# Tuning a minibinder against a Profftella Mth938-like protein

The starting design was a helical minibinder of 64 residues, modeled against an Mth938-like domain-containing protein from Profftella.

Target sequence: MELKKIINTKHQTIVAYTNYGVKFRNGIFYTKSFLVSPEIDPIFWSINKYNFLTKKDFIHISKFNPSVVILGTGNIQHFIHPKLTYILTQKNIGIECMNNQAACRTYNILVSDDIKAMLALILD

Starting binder: DYKKQLKQNALEVVDQIMKDAKKKGNKKAYKLAEKYKKEFSKAEYDESMSDGILEIVELVEKNQ

Predicted starting complex, target first:
């Protein structure tokens, strides 16, 4: 049923961001980096610092085919060179980089507007 | 499996909170974290562990 599908997808929204991790509406507290979208449960991500990002990470993200990727680069925003994110541009997938608190807020807003966003959050 | 990883991650955070609380002399947070470490070690991961972690975090820091 469509309502069940929508409710399960929206249960991936974030209810608390703390220095120790992120709590989701479904009651799970994540303390390590993750990828999440309305269509998937959070997937653990081995990246723990923005400067370890590679092209392969963005190729992996692109396979989920989101409309936009919200990348939280840590407690402060860090620059991500376009050579790493080129695959997203080729697929017309937007990407926005910001600090983690802003990323969580932006993700929740986009999901509430039924936008197919993917949150990639780097937790140290 | 997935739940085992979540439990291990939760226990690591509780240890970090105990360390931070001890460094700052926050006896309330330290004692609560020690209590929950004992309880979480015996249990399967569930939402009550997440609630417990958040409770300790709020004692250690002011979050939204």
């Amino acid at each position: 049923m469509e309502l069940k599908k929508i409710i399960n997808t929206k249960h991936q929204t974030i209810v608390a961001y703390t220095n120790y991790g992120v709590k989701f509406r479904n009651g799970i507290f994540y303390t390590k980096s993750f990828l999440v979208s309305p269509e998937i449960d959070p997937i653990f991500w081995s990246i723990n610092k923005y400067n370890f990002l590679t092209k392969k990470d963005f190729i992996h993200i692109s396979k989920f085919n989101p409309s936009v990727v919200i990348l939280g680069t840590g407690n402060i925003q860090h620059f991500i060179h376009p050579k790493l994110t080129y695959i997203l541009t080729q697929k017309n997938i937007g990407i926005e980089c910001m600090n983690n608190q802003a990323a969580c807020r932006t993700y929740n807003i986009l999901v509430s507007d039924d936008i197919k966003a993917m949150l990639a959050l780097i937790l140290d | 499996d997935y739940k085992k990883q979540l439990k291990q991650n939760a226990l690591e955070v509780v240890d970090q909170i105990m360390k931070d609380a001890k460094k700052k002399g926050n006896k309330k947070a330290y004692k609560l974290a020690e209590k929950y470490k004992k309880e979480f070690s015996k249990a399967e991961y569930d939402e009550s562990m997440s609630d417990g972690i958040l409770e300790i975090v709020e004692l250690v820091e002011k979050n939204q």

The binder lay across a patch of strands and loops. On helix 1, its Y2, Q5 and L6 covered the target's I28, Y30 and F44, while E12 formed a salt bridge with target K32. Binder V13, I17 and D20 met target Y20. On helix 3, binder I53 rested against target F29, D51 paired with target K23, and E61 hydrogen-bonded to target N19. The binder's loop residue Y45 touched target I28.

All structures and binding effects here are computed estimates, untested by experiment. Each step made one or more swaps in the reference, the best design up to that point.

## Step 1: L6Q+E47K

With L6Q+E47K engineered in, the binder was predicted to be a looser partner. L6 had nestled among target I28, Y30 and F44, and E47 had touched target G27. The variant could not be placed reliably. Polar glutamine may suit that greasy patch poorly, though the swaps were not separated.

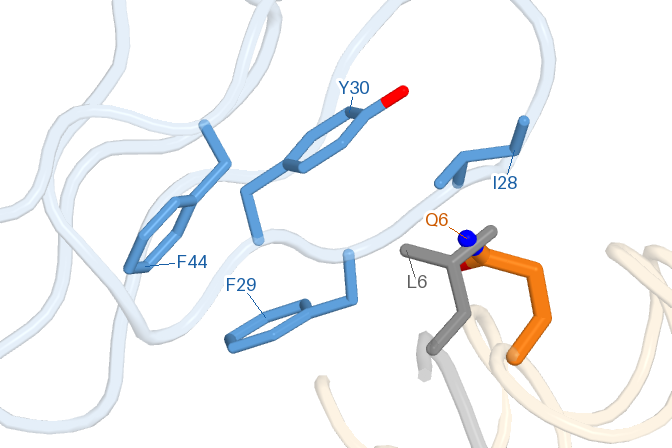
L6Q near target I28, F29, Y30 and F44, with the old side chain gray, the new one orange and target residues blue. Dashes in these pictures mark polar contacts in a single prediction; the text follows the consensus of the predictions, so the two can differ.

## Step 2: V13L+N63Q

The prediction classed V13L+N63Q as affinity-reducing. V13 had fitted against target Y20 and T31, while N63 had no lasting target contact. No dependable binding mode emerged, so crowding by the longer leucine is only a possibility.

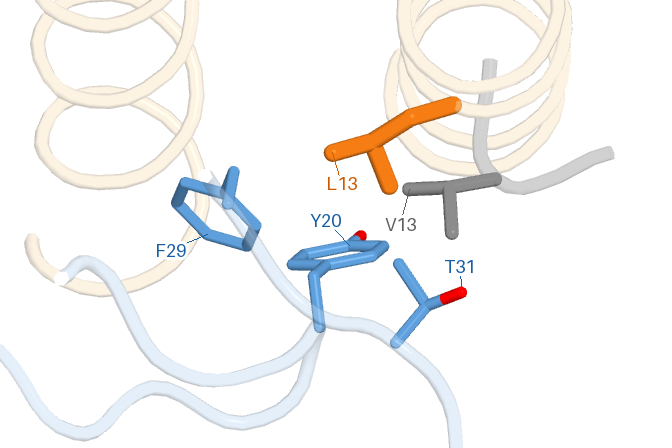
V13L beside target Y20, F29 and T31.

## Step 3: I56L

For I56L, predicted affinity went sharply up, and this became the reference. Neither side chain at this helix 3 position made steady contact with the target, so the contacts do not explain the gain. Leucine generally favors helices more than isoleucine and may have steadied the binder.

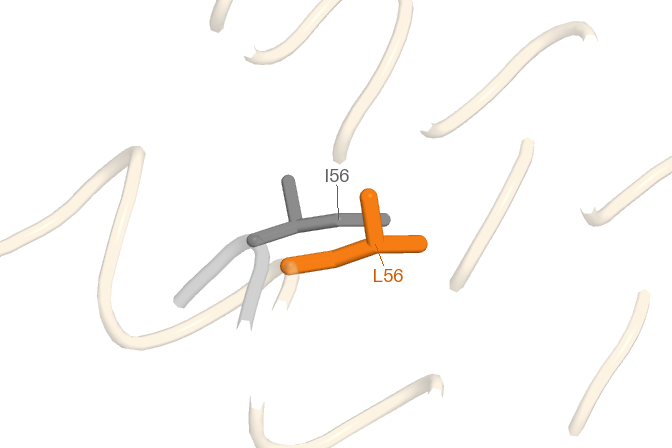
I56L, with no target residue near enough to draw.

## Step 4: I53F

Building in I53F gave a looser partner in the model. Isoleucine had leaned on target F29, and phenylalanine also reached T31. Elsewhere, however, hydrogen bonds from binder D20 to target Y20 and from binder E61 to target N19 disappeared. The larger ring may have nudged the binder out of register.

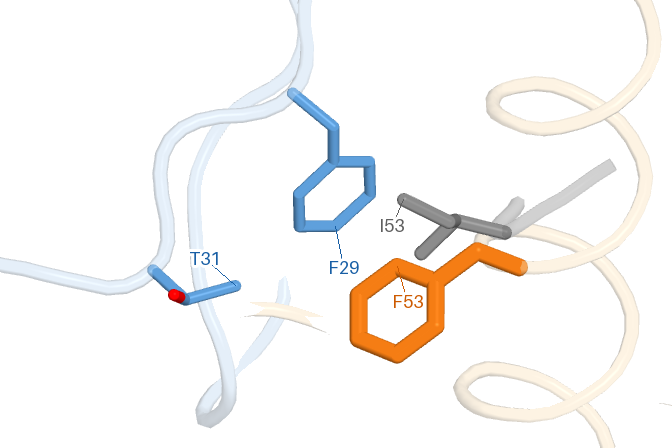
I53F with target F29 and T31.

## Step 5: K37L+E47K

K37L+E47K was computed to be affinity-enhancing and became the reference. Position 37, on helix 2, stayed off the interface, and K47 touched target G27 as glutamate had. Binder S50 settled against target I28 and F29, although hydrogen bonds from S50 and Y45 to the backbone of target G27 and F29, respectively, were lost. Neither swap can be credited alone, but E47K was evidently acceptable in this setting.

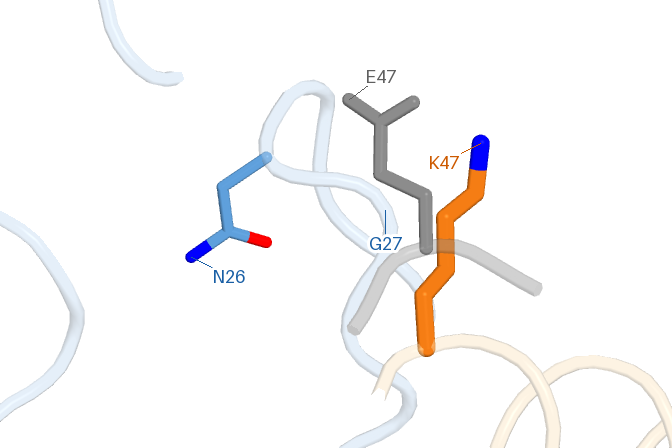
E47K next to target N26 and G27.

## Step 6: Y2W+E61M

Predicted affinity dropped steeply with Y2W+E61M. Binder Y2 had lain against target Y30 and F44 and hydrogen-bonded to Y30 and the P42 backbone. Tryptophan, which lacks the hydroxyl, instead touched I28 and P42. M61 lost glutamate's hold on target N19. Both ends of the interface thus gave up polar anchors, a likely cost.

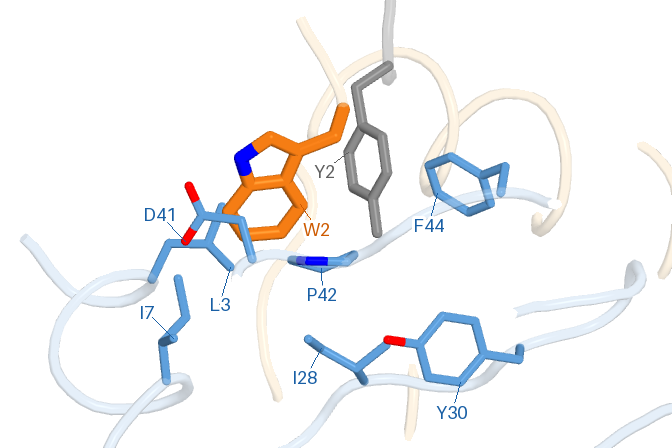
Y2W among target residues including I28, Y30, P42 and F44.

## Step 7: I17T+E61R

The target was expected to find I17T+E61R a much looser partner. I17 had touched target Y20, and E61 had bonded to N19. Arginine reverses the charge and cannot accept hydrogen bonds as glutamate does, but without a trustworthy complex the cause stayed uncertain.

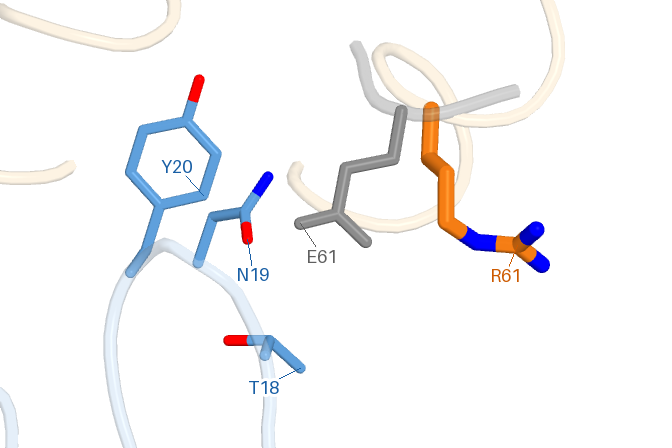
E61R near target T18, N19 and Y20.

## Step 8: L54F+E61F

The model put L54F+E61F in the affinity-reducing class. F54 extended leucine's contact with target F29 to A16 and K23, but the salt bridge from binder D51 to K23 vanished. F61 made no lasting contact in place of the bonds to target N19. Added hydrophobic surface apparently did not repay the lost polar pairings.

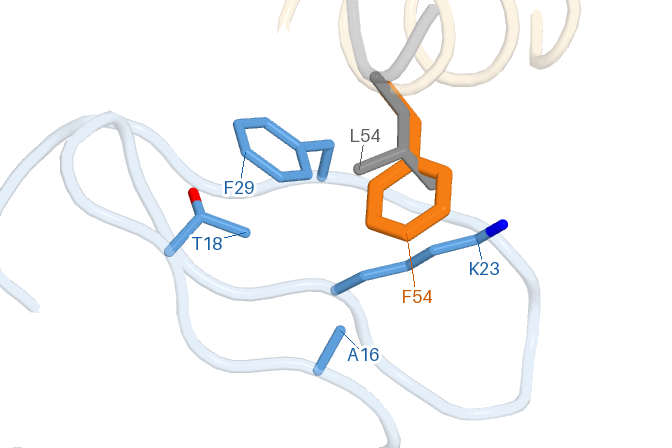
L54F with target A16, T18, K23 and F29.

## Step 9: Y2E+K47P

Y2E+K47P sent computed affinity far down. Binder E2 kept a hydrogen bond to target Y30 but lost the ring's contact with Y30 and F44 and the bond to P42. P47 still touched target G27, while nearby S50 lost its bond to the F29 backbone. The missing ring, proline's rigid backbone or both could be responsible.

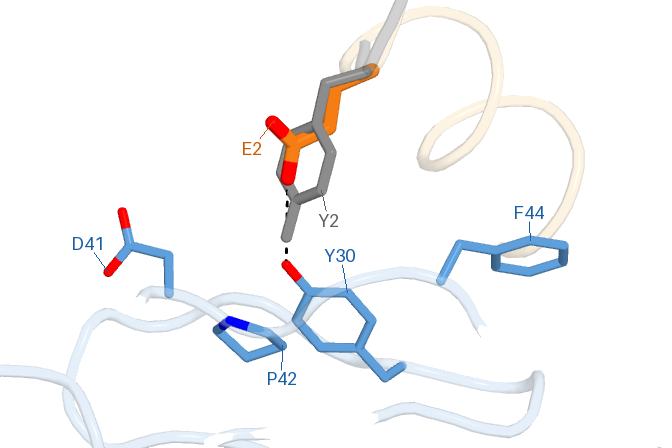
Y2E near target Y30, D41, P42 and F44.

## Step 10: Y45F+E61Y

Carrying Y45F+E61Y, the binder was predicted to hold far more loosely. Y45 had only grazed target I28 and F29, whereas E61 had bonded to N19, making the latter swap the likelier culprit. No reliable placement was found to confirm this.

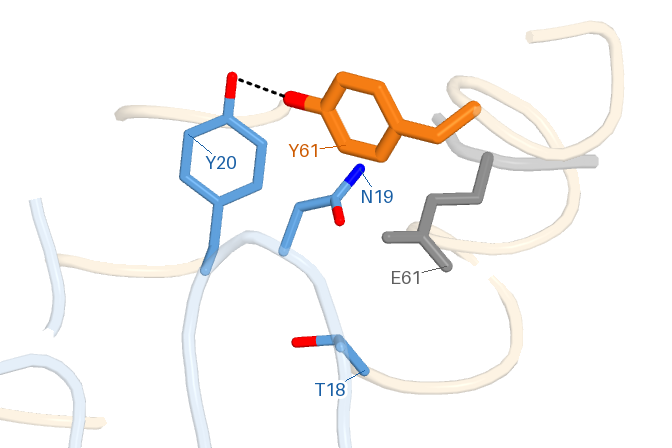
E61Y beside target T18, N19 and Y20.

## Step 11: E12W+Q16I

E12W+Q16I was modeled as strongly affinity-reducing. Tryptophan removed the charge that had paired E12 with target K32, while Q16 had no regular target contact to lose. The variant's position was unresolved, leaving the broken salt bridge a plausible but unproven cause.

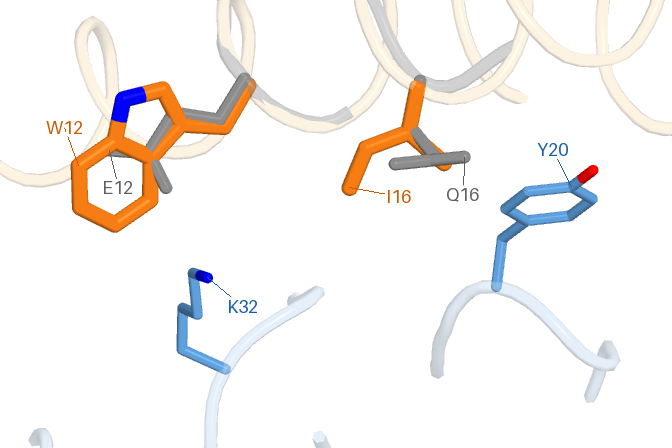
E12W+Q16I laid onto the earlier design's pose, with target Y20 and K32.

## Step 12: L6M+I17L

Expected affinity went down with L6M+I17L. M6 retained target Y30 and F44 but lost I28, and binder Y2 loosened its contacts with Y30 and P42. L17 met target Y20 as isoleucine had. The changes suggest that branched leucine filled the space at position 6 better than flexible methionine.

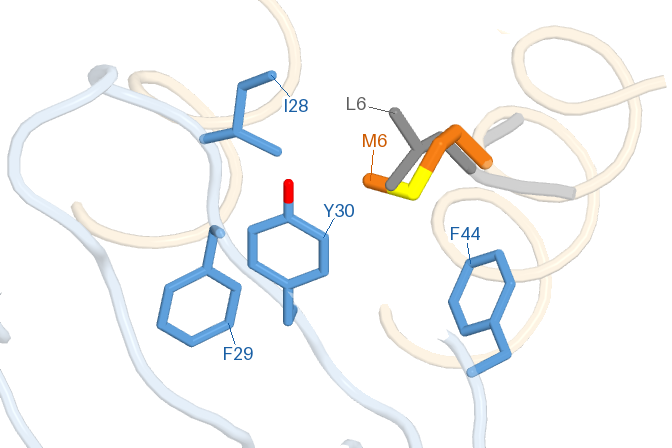
L6M with target I28, F29, Y30 and F44.

## Step 13: Y2E+V57I

Introducing Y2E+V57I made a far looser predicted partner. Binder E2 only skimmed target Y30 and F44. I57 added target F29 to valine's contacts with T18 and Y20, but binder E61 lost part of its hold on N19. This echoed step 9, again pointing toward the missing tyrosine without isolating it.

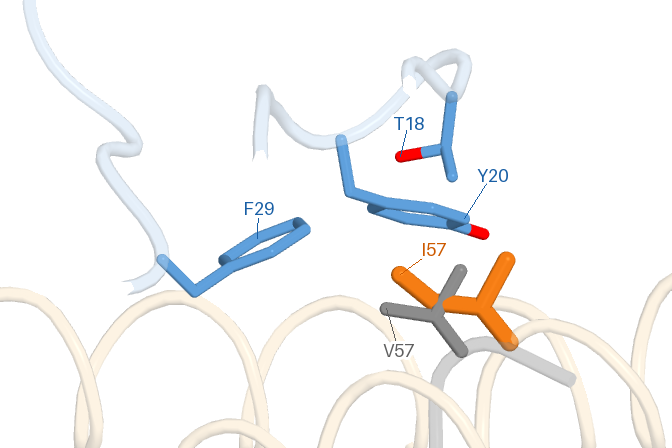
V57I against target T18, Y20 and F29.

## Step 14: Y45R

The prediction marked Y45R as strongly affinity-reducing. Tyrosine had brushed target I28 and F29, whereas arginine made no stable contact. Binder Y2 lost its hydrogen bonds, Q5 left target F44, and binder E58 came near the like-charged target E2. The loop's aromatic ring may therefore have helped position the whole binder.

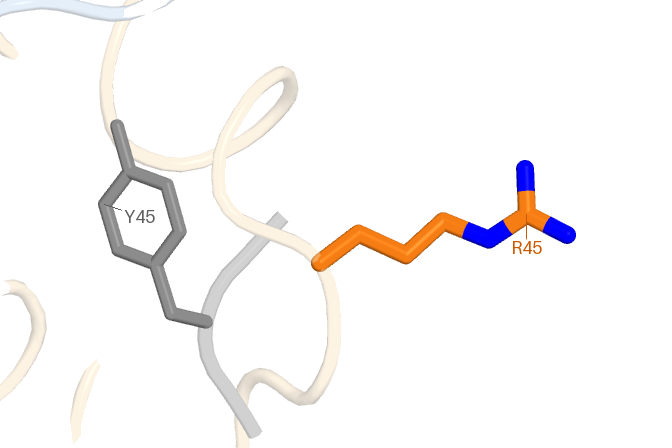
Y45R, with the old binder laid onto the new pose and no target residue near enough to draw.

## Step 15: I17A+Y45F

Computed affinity rose with I17A+Y45F, which became the reference. A17 retained only a glancing contact with target Y20, while F45 sat more firmly against I28. Binder E61 gained contact with target T18 and Y20, losing its bond to the N19 side chain but keeping the one to the backbone. A smaller residue at 17 and a less polar ring at 45 may each have eased the fit.

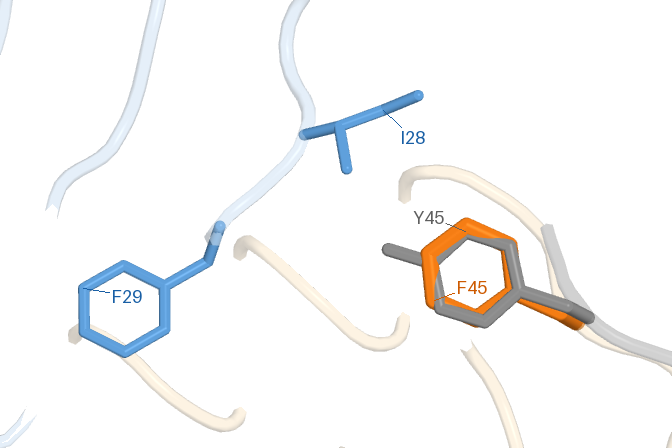
Y45F beside target I28 and F29.

## Step 16: F45L+D51N

With F45L+D51N installed, the model expected a much looser partner. L45 only brushed target I28 and F29, and N51 reduced the salt bridge with target K23 to a hydrogen bond. Binder L6 also lost target I28. Both swaps weakened a contact, so their shares cannot be assigned.

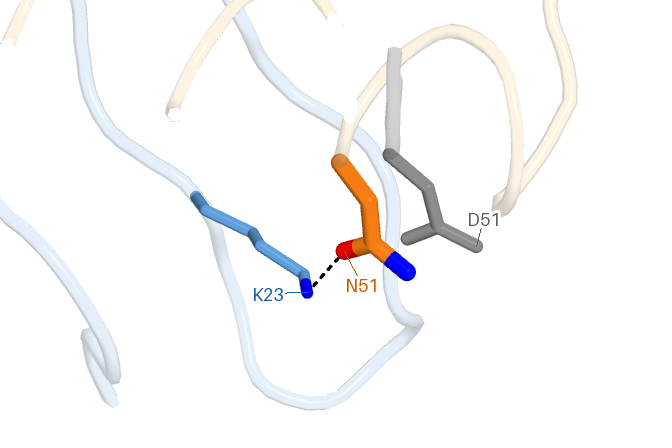
D51N with target K23.

## Step 17: K47Y

K47Y was classed as severely affinity-reducing in the prediction. In the reference, lysine touched target G27 and hydrogen-bonded to the N26 backbone. The variant had no credible placement. A bulky ring may fit this turn less well than the slender, flexible lysine or glutamate.

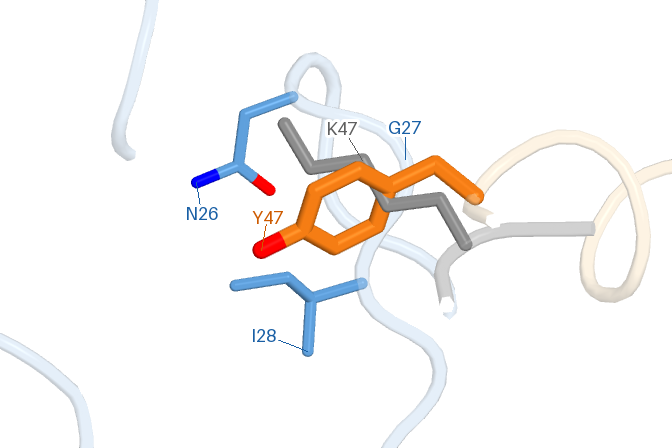
K47Y near target N26, G27 and I28.

## Step 18: A17Y+E61F

For A17Y+E61F, modeled affinity fell heavily. The swaps put large rings where A17 had just reached target Y20 and where E61 had lain along T18, N19 and Y20. Crowding or the lost backbone bond could be responsible, but the complex was too uncertain to tell.

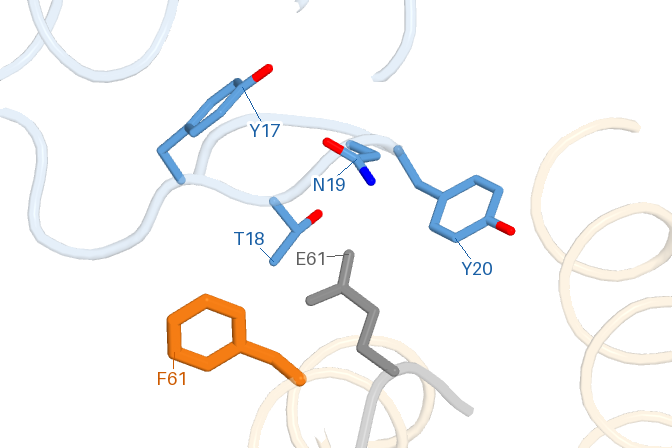
E61F near the target's Y17, T18, N19 and Y20.

## The resulting design

The best design came from step 15 and carried I17A+K37L+Y45F+E47K+I56L. Its interface was modeled with confidence, and it was predicted to bind far better than the start.

Final binder: DYKKQLKQNALEVVDQAMKDAKKKGNKKAYKLAEKYLKEFSKAEFDKSMSDGILELVELVEKNQ

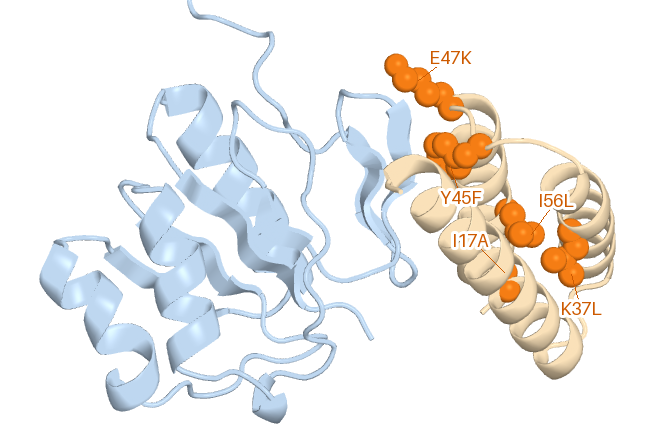
The final complex, with the target pale blue, the binder pale orange and the changed side chains as orange spheres.

## What this target wants

The predictions favor tyrosine at binder position 2 and leucine at 6 over target I28, Y30 and F44, combining hydrophobic cover with hydrogen bonds. They favor an aromatic ring at 45, phenylalanine in the best design, and lysine at 47 beside target N26 and G27. Aliphatic V13, I53, L54 and V57 cover the surface around target Y20 and F29, with room for a small alanine at 17. Away from the interface, leucine at 56 gave a large predicted gain.

Acidic side chains are favored at binder 12 and 51, opposite target K32 and K23, and at 61, against N19. Binder D20 adds a hydrogen bond to target Y20. Every variant replacing Y2 or E61 fared worse, though each included another swap.

The predictions argue against rings at 47 or 53, arginine at 45, and trading polar anchors for bulk. A swap that reached more of the target often came with losses elsewhere, so the fit of the whole interface is what to judge.